# Reading a Helical Binding Site: A Two-Helix Minibinder against an EcsC Family Protein

## The site and the starting design

The most distinctive residue of this site is a phenylalanine on a target helix, close to where that helix gives way to a loop. It offers an aromatic ring to bury and, at its backbone, a place to hydrogen-bond. The target is an EcsC family protein from Lactobacillaceae, and the binder is a 63-residue minibinder that meets it with two helices. All structures and outcomes here are computed rather than measured, so experiments may disagree.

Target sequence: MDEESDQFLPEIVSKAIKLPGVKVDRRAFLAKTFHQLEGAELAQLVDQGPQSLFGAKDLIKVANRVVLNDTEKSTVFSFAAGLPSTPLAMAGTATADILQYFAFAVRMAQEVAYVFGRPSIFNEDGALTEAGEREVMLYLGAMLGVAAANSGLMLVSRGLGATVGKKMLQATLTKTFWYPLMKKIAGAIGIQVTKKSASSLVTKTVPIIGGIASGGLTFLTFRPMGKRLVKVFSETLQADDQQIIDAENVVVSVE

Starting design: SEDDDEEIEKLMKQLIAIYERLQAAAKAIASGGGRSSRRAEREFERLKEEAREIIRRLIELLD

This is the structural model for those sequences.
């Protein structure tokens, strides 16, 4: 594995966050999502997070609705963007925007995280903070079932983010989910993927061979990914001391 | 609503099937000639219009 592979996740997150509509304004999102709240309750919601007003059961319901809505909208966009204008565009090459797929995943992750009371990942200038970048990487890892990411989120949620080794977590997440995800995407569009070719997929548009899969891929994968993230966040609200110790041991052992 | 969610899922599955058929028609156009290519071209345009209508309906349902 070379340095090019180790930079994939930070690079995709950095590029994805710059695409239109990917940044989620935390205050606006919470106000809209919990629209029945006004006055002091709305202020508490924004300032202290939804978990200060609602139990885990209620937050899970809200988050699952957010996941469904986001999946539906992202899927429709993916189908519409992938509709070929001519047979030649479809028969010869077709382009899947891998960056856009991850951008939709990053958007959904922000929304779910805010439902569970995570702070904004942006500084006052609207730029992604270093801590926010780490959180987004953990969100993506959790969405794909990476145990180290789940453990890292538990620690971050309890103020133990300093124990999450950023460099080693980046390398682990790249190996354990980025490459398999690229294979899943490539398989859906009929392309063979190796570790070497997966590196070039991160920063390039890949032609579609064998079929249009980007809308179908979004449809099949986003809701399960979102539900995994909801499950992890709900568990962090309810974790006991032993679960925190176990999470810390997992994160340290990845180093 | 739950009725809308059910219809949305049904339409999404139809789109997956239509996109597979669009690919098949496009391959037939690329490899065929004469009559068979023209038949595949008509099928491609029909499927494209069908997909467009389903997408329009989905956008309406998601509003």
């Amino acid at each position: 594995m070379d340095e090019e592979s180790d930079q994939f996740l930070p690079e995709i997150v950095s590029k994805a966050i710059k695409l239109p509509g990917v940044k989620v304004d935390r205050r606006a999102f919470l106000a809209k999502t919990f629209h029945q709240l006004e006055g002091a309750e709305l202020a508490q919601l924004v300032d202290q997070g939804p978990q200060s007003l609602f139990g885990a059961k209620d937050l899970i319901k809200v988050a699952n609705r957010v996941v469904l809505n986001d999946t539906e909208k992202s899927t429709v966009f993916s189908f519409a963007a992938g509709l070929p204008s001519t047979p030649l565009a479809m028969a010869g090459t077709a382009t899947a925007d891998i960056l856009q797929y991850f951008a939709f995943a990053v958007r959904m992750a922000q929304e779910v995280a805010y439902v569970f009371g995570r702070p904004s990942i942006f500084n006052e200038d609207g730029a992604l903070t270093e801590a926010g970048e780490r959180e987004v990487m953990l969100y993506l890892g959790a969405m794909l079932g990476v145990a180290a990411a789940n453990s890292g989120l538990m620690l971050v949620s309890r103020g133990l983010g300093a124990t999450v080794g950023k460099k080693m977590l980046q390398a682990t997440l790249t190996k354990t989910f980025w490459y398999p995800l690229m294979k899943k995407i490539a398989g859906a569009i009929g392309i063979q993927v190796t570790k070497k070719s997966a590196s070039s997929l991160v920063t390039k548009t890949v032609p579609i061979i064998g079929g249009i899969a980007s809308g179908g891929l979004t449809f099949l994968t986003f809701r399960p990914m979102g539900k995994r993230l909801v499950k992890v966040f709900s568990e962090t609200l309810q974790a006991d001391d032993q679960q925190i110790i176990d999470a810390e041991n997992v994160v340290v052992s990845v180093e | 609503s739950e009725d809308d969610d059910e219809e949305i899922e049904k339409l999404m599955k139809q789109l997956i099937a239509i996109y597979e058929r669009l690919q098949a028609a496009a391959k037939a156009i690329a490899s065929g000639g004469g009559r068979s290519s023209r038949r595949a071209e008509r099928e491609f345009e029909r499927l494209k219009e069908e997909a467009r209508e389903i997408i329009r309906r989905l956008i309406e349902l998601l509003d």

The phenylalanine is the target's Phe79. In the starting model, binder residue Tyr19 lies against its ring and hydrogen-bonds through its side chain to its backbone. Around it the target is mostly greasy: Val76, Ala80, Leu83, Pro87, Met90 and Phe219. Charge gathers at one end, where the target's Arg65, Glu72 and Lys73 lie. Binder helix 1 supplies Asp5, Met12, Ile16, Tyr19, Leu22 and Ala26, among others; helix 2 supplies Lys48, Ile55, Leu58 and Leu62.

## The loop from Leu83 to Ser85

The first variant carries three mutations, E6R, K48R and R52E. Its predicted affinity is higher than that of the starting design, so all three are carried forward in a new template. In the starting model, Lys48 on helix 2 rests on the target's Leu83 and hydrogen-bonds to the backbone of Ser85. Arg48 lies against both residues, though that hydrogen bond is no longer seen. Nearby, Arg52 makes only a slight contact with Leu83, while Glu52 makes a firmer one. Residue 6, on helix 1, has no lasting target contact before or after. Arginine probably suits position 48 because it keeps lysine's length and positive charge, but the three mutations cannot be credited separately.

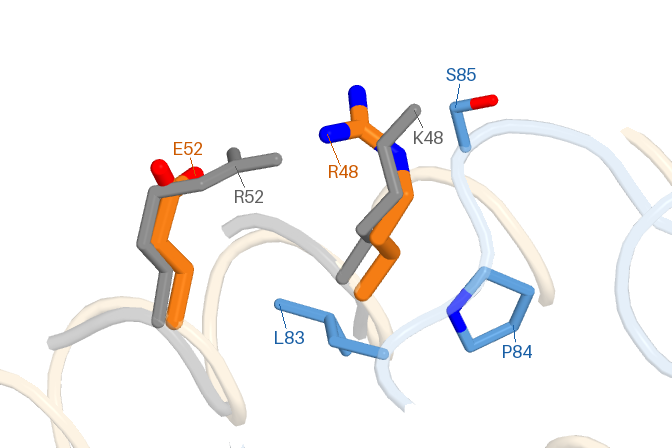
The mutations K48R and R52E near the target's Leu83, Pro84 and Ser85, with the old side chains in gray, the new ones in orange and the target's residues in blue. Only one of the repeated predictions is pictured each time, with dashes for its possible hydrogen bonds; the text goes by what most predictions agree on, which may be fewer bonds.

## From the charged end to Met90

The next variant combines D5E and L22F, at opposite ends of the helix 1 contact surface. The pair is predicted to be severely damaging, and the template stays as it was. In the template, Asp5 forms a salt bridge with the target's Arg65 and touches Leu68, despite sitting near the like charge of Glu72. Glu5 loses both favorable contacts and keeps the unfavorable one. Leu22 rests on Met90, whereas Phe22 turns to Leu83 and Pro84. Elsewhere, Ile16 gains Phe79, but Met12 loses it and Ala26 loses Pro87. Phenylalanine may simply be too large for leucine's place beside Met90, though the two mutations are not separated.

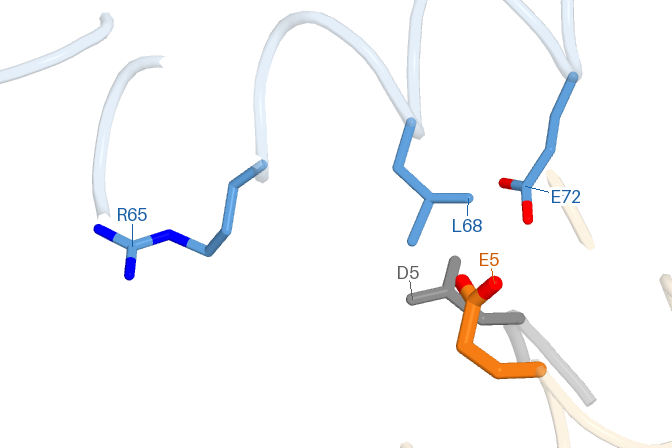
The mutation D5E near the target's Arg65, Leu68 and Glu72.

L15F and L58K come next, one on each helix. Predicted affinity is far lower, and neither mutation is kept. In the template, Leu15 sits against Phe79 and Leu58 against Val76, a small greasy residue one helical turn away. The variant has no reliably predicted binding arrangement, so its new contacts cannot be described. A plausible reason is that Lys58 brings a charge to a spot where Val76 offers it no partner; what L15F contributes is unknown.

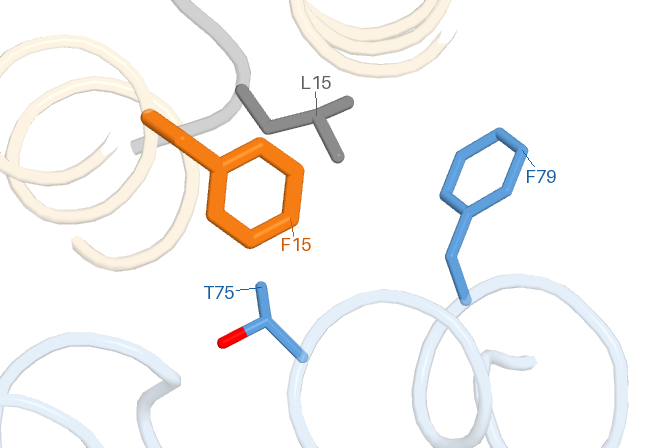
The mutation L15F near the target's Thr75 and Phe79.

The following variant joins D5I to R48L. This combination, too, is predicted to be highly damaging, and the template is unchanged. Asp5 has its salt bridge with Arg65, and Arg48 its contacts with Leu83 and Ser85. Isoleucine and leucine are both uncharged, and the model does not settle on a trustworthy pose for them. The likely cost is the loss of charged side chains at two polar edges of the interface, although D5I also removes a like charge from beside Glu72.

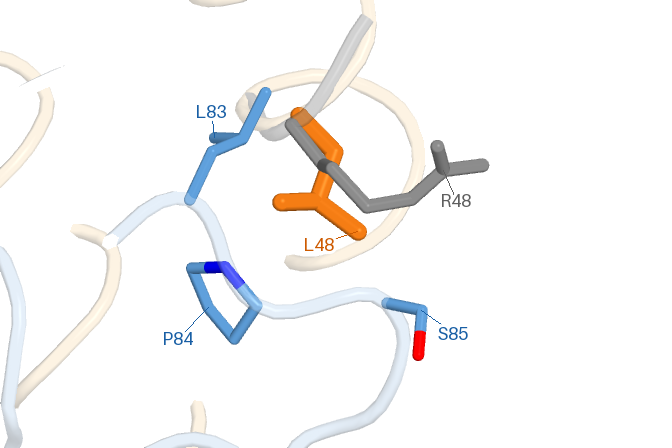
The mutation R48L, laid onto the earlier design's pose, near the target's Leu83, Pro84 and Ser85.

## Around Phe79

In the next variant, K13T and Y19F both fall on helix 1. Predicted affinity drops sharply, and the template stands. Phe19 still lies against Phe79 and Leu83, exchanging Gly211 for Ile212, but the hydrogen bond to the backbone of Phe79 is gone. Thr13 has no lasting contact, where Lys13 rested on Phe219. Ile16 gains Phe79 and Lys27 gains Val206, while Asp5 loses Leu68 and Ala26 loses Pro87. Since phenylalanine keeps the ring and lacks only the hydroxyl, the missing hydrogen bond is a reasonable suspect, with K13T as a possible accomplice.

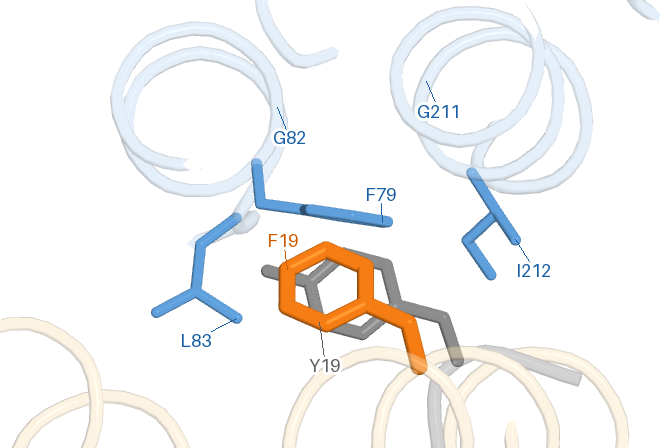
The mutation Y19F near the target's Phe79, Gly82, Leu83, Gly211 and Ile212.

E20S and R48G form the next pair. The variant is predicted to bind far more weakly, so neither mutation is adopted. Glu20 makes only glancing contact with the target's Ile212, while Arg48 covers Leu83 and Ser85. No dependable pose emerges for the variant. Glycine has no side chain with which to cover the loop, which may explain much of the loss, but E20S is not tested apart from it.

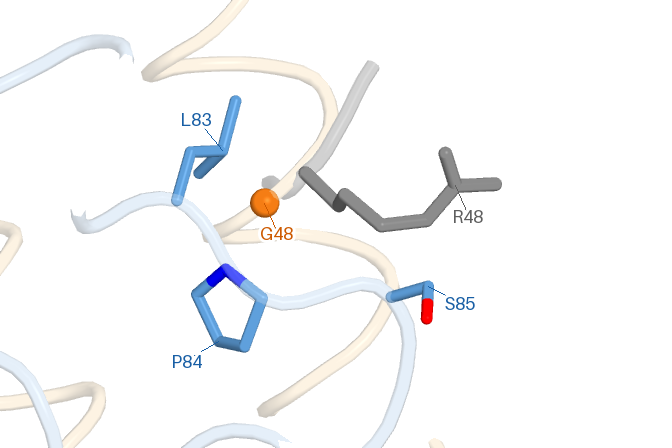
The mutation R48G near the target's Leu83, Pro84 and Ser85.

The next variant makes two changes on helix 2, I55Q and I59L. The outcome is again a large predicted loss, and the template remains. Ile55 sits on the target's Phe79 and Ala80; Ile59 only brushes Val76. The model gives no arrangement firm enough to read contacts from. The probable weak point is Gln55, whose polar amide would have to be buried against greasy neighbors, whereas I59L swaps one greasy side chain for another of equal size.

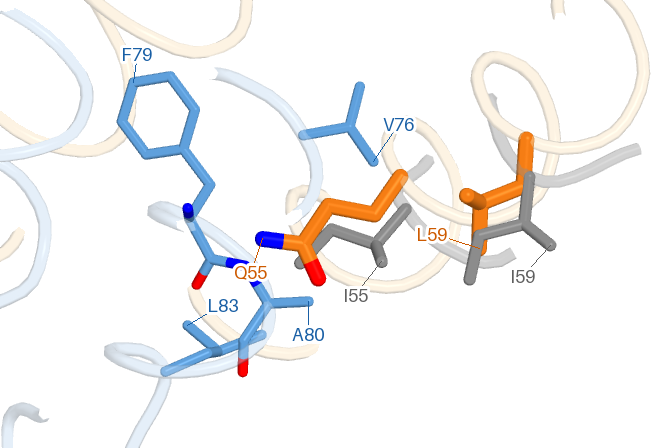
The mutations I55Q and I59L near the target's Val76, Phe79, Ala80 and Leu83.

## The Pro87 and Met90 surface

A26S and A51I are tried together next, one on each helix. They are predicted to be strongly damaging as a pair, and the template is retained. Ala26 nestles against the target's Pro87 and Met90, and Ala51 lies at the margin of Leu83. The variant's placement is too uncertain to interpret. Serine is close to alanine in size but polar, which may suit this greasy surface less well; the bulkier Ile51 could be equally to blame.

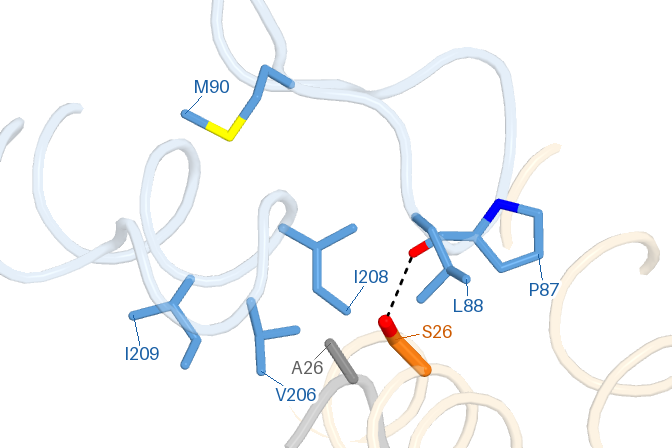
The mutation A26S near the target's Pro87, Leu88, Met90, Val206, Ile208 and Ile209.

## Between Glu72 and Phe219

Two core positions of helix 1 change in the next variant, through M12K and I16W. Predicted affinity is much lower, and the template does not move. Met12 is among the busiest residues of the binder, touching the target's Glu72, Thr75, Val76, Phe79 and Phe219. Ile16 lies on Gly216 and Phe219. No convincing pose is found for the variant. Lys12 could in principle pair with Glu72, but it would also place a charge among Val76, Phe79 and Phe219, which is the likelier problem. The larger Trp16 may add to it.

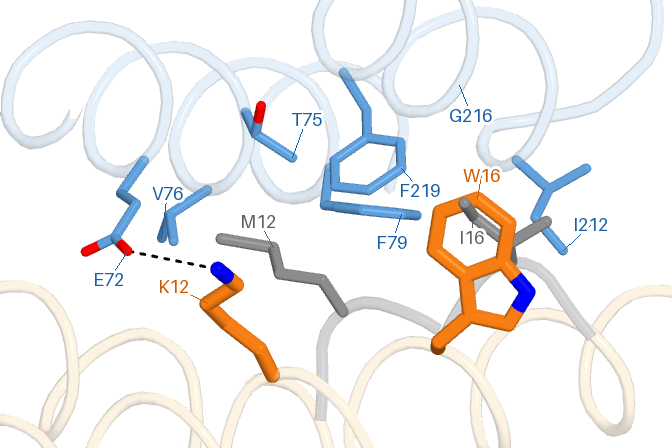
The mutations M12K and I16W near the target's Glu72, Thr75, Val76, Phe79, Ile212, Gly216 and Phe219.

The next variant spreads three mutations over both helices: A26L, I55Q and L62E. It is predicted to be far worse than the template, which is kept. Here Ala26 touches Pro87 and Met90, Ile55 touches Phe79 and Ala80, and Leu62 reaches Glu72, Lys73 and Val76. Again the prediction yields no pose worth reading in detail. Replacing two greasy helix 2 residues with polar or charged ones probably weakens the contact, but the share owed to each mutation, A26L included, is unknown.

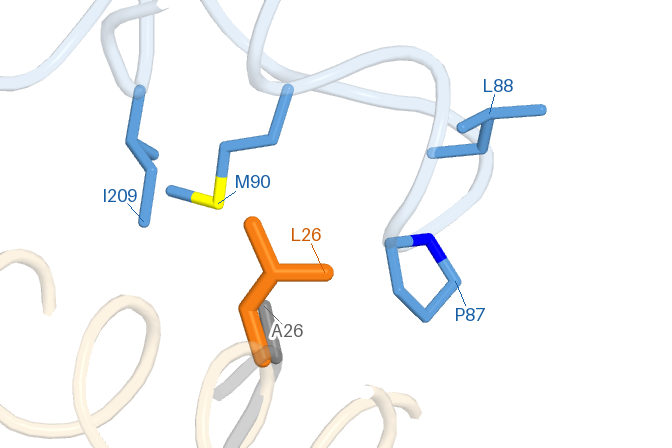
The mutation A26L, laid onto the earlier design's pose, near the target's Pro87, Leu88, Met90 and Ile209.

## Phe79 and the loop revisited

Y19L and I55F alter the two helices where both meet Phe79. The predicted loss is large, and the template is unchanged. Tyr19 supplies a ring and a hydrogen bond; Ile55 supplies a compact greasy side chain. The variant's position on the target is not predicted with any assurance. Leucine can offer neither the ring nor the hydroxyl of Tyr19, a likely handicap, while Phe55 may be too bulky for its place.

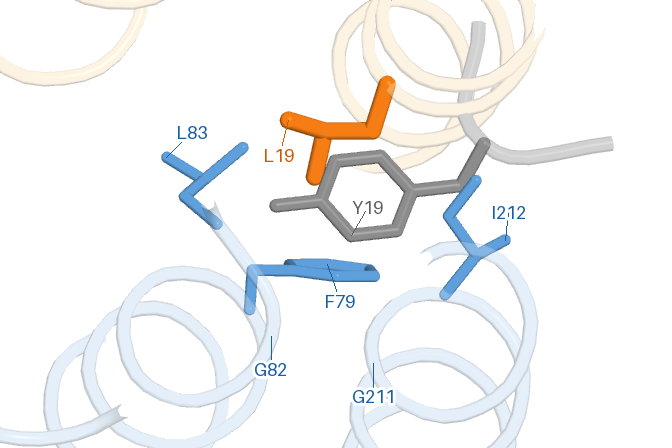
The mutation Y19L near the target's Phe79, Gly82, Leu83, Gly211 and Ile212.

On helix 2, the next variant pairs R48S with E52A. Its predicted affinity is far lower, and the template holds. Arg48 rests on Leu83 and Ser85, and Glu52 also lies against Leu83. How the variant would sit is left unresolved. Both replacements are much shorter than the residues they replace, so they probably cover less of the loop.

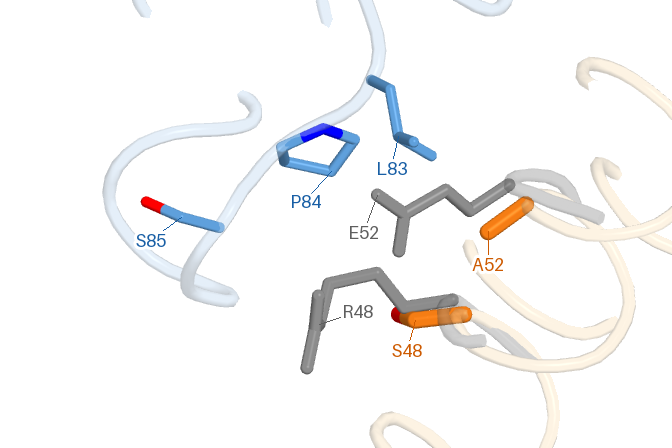
The mutations R48S and E52A, laid onto the earlier design's pose, near the target's Leu83, Pro84 and Ser85.

L22W and R48H make up the following variant. The pair is predicted to be very damaging, and neither change is taken up. Leu22 rests on Met90 and Arg48 on Leu83 and Ser85. With no well-defined pose, the new contacts stay unknown. Tryptophan is much larger than leucine and histidine is shorter than arginine, so a poor fit at either position could be responsible.

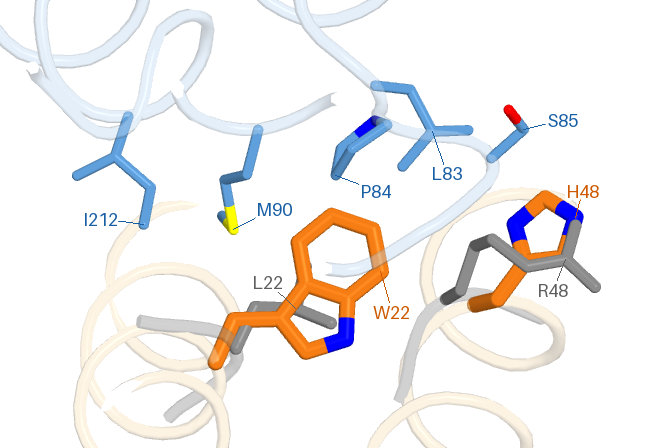
The mutations R48H and L22W, laid onto the earlier design's pose, near the target's Leu83, Pro84, Ser85, Met90 and Ile212.

## Glu72 and its neighbors

Next, D5H and M12F are made together on helix 1. Predicted affinity is higher, and both mutations enter the template. Asp5 had a salt bridge with Arg65 and a contact with Leu68, but a like charge close to Glu72. His5 gives up the salt bridge, keeps Leu68, and now touches and hydrogen-bonds with Glu72. Phe12 meets the same five target residues as Met12 did, and Gln23 gains a contact with Ile212. The clearest chemical gain is probably at Glu72, where a hydrogen bond replaces a repulsion, though M12F may contribute as well.

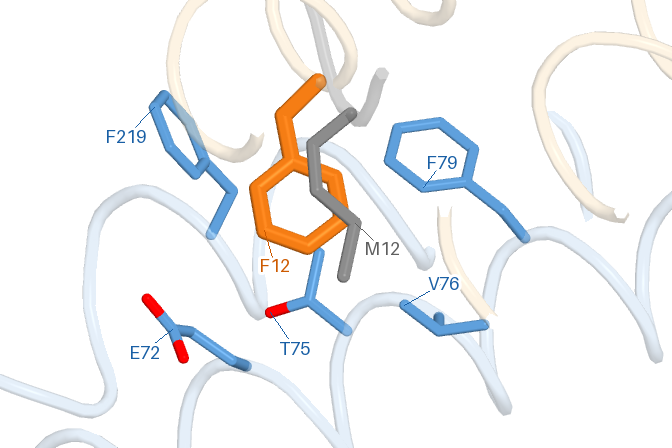
The mutation M12F near the target's Glu72, Thr75, Val76, Phe79 and Phe219.

## The Phe219 edge

K13Y and A24I are the next mutations, again both on helix 1. The pair is predicted to be advantageous, and both join the template. Lys13 already lies against the target's Phe219, and Tyr13 keeps that contact. Residue 24 has no lasting target contact as alanine or as isoleucine. An aromatic ring is a natural neighbor for Phe219, which may account for the gain, but the contacts themselves hardly change and do not settle the matter.

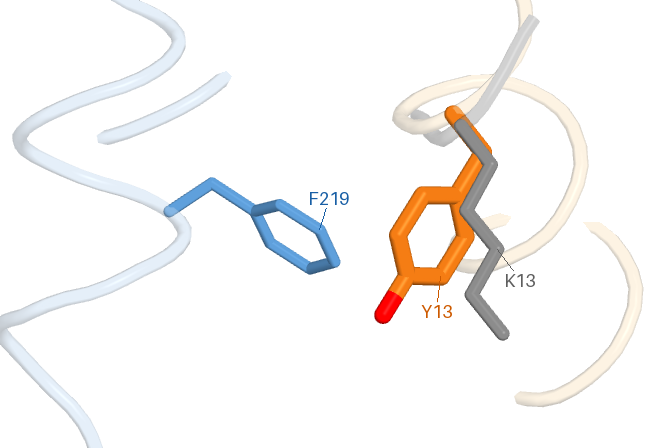
The mutation K13Y near the target's Phe219.

## The whole interface

This last template is the best design overall, with a predicted affinity far higher than that of the starting design. It carries D5H, E6R, M12F, K13Y, A24I, K48R and R52E, and its interface is confidently modelled.

Final design: SEDDHREIEKLFYQLIAIYERLQIAAKAIASGGGRSSRRAEREFERLREEAEEIIRRLIELLD

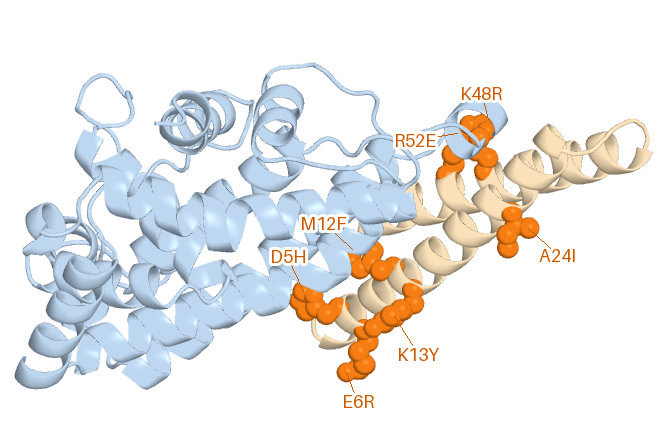
The whole final complex, with the target in pale blue, the binder in pale orange and the side chains that differ from the start shown as orange spheres.

## What this target wants from a binder

The predictions favor a greasy, closely fitted center with selected polar contacts at its edges. Facing Phe79, they favor tyrosine at binder position 19, which combines a ring with a hydrogen bond to the target's backbone; phenylalanine and leucine both appear only in much weaker variants. At position 55 they favor isoleucine over glutamine or phenylalanine. Leu15, Leu58 and Leu62 fill out this greasy contact, and the changes tried there all belong to losing combinations.

Between Glu72 and Phe219, position 12 calls for a large greasy side chain: methionine serves and phenylalanine is compatible with a gain, while lysine appears in a heavy loss. At position 13, lysine and tyrosine both reach Phe219, and threonine does not. At position 5, histidine can hydrogen-bond with Glu72, and its variant fares better than those with glutamate or isoleucine.

By the loop, position 48 favors a long, positively charged side chain. Lysine and arginine both belong to working templates, whereas leucine, glycine, serine and histidine each accompany a large loss, every time with a different partner mutation. Toward Pro87 and Met90, the predictions favor keeping alanine at 26 and leucine at 22, since the replacements tried, both larger and more polar at 26 and larger at 22, all sit in failing variants.

What to avoid, then, is polarity or charge set against the greasy center, extra bulk where the fit is already close, and short side chains beside the loop. These lessons remain provisional, because every variant combines mutations and none isolates a single one.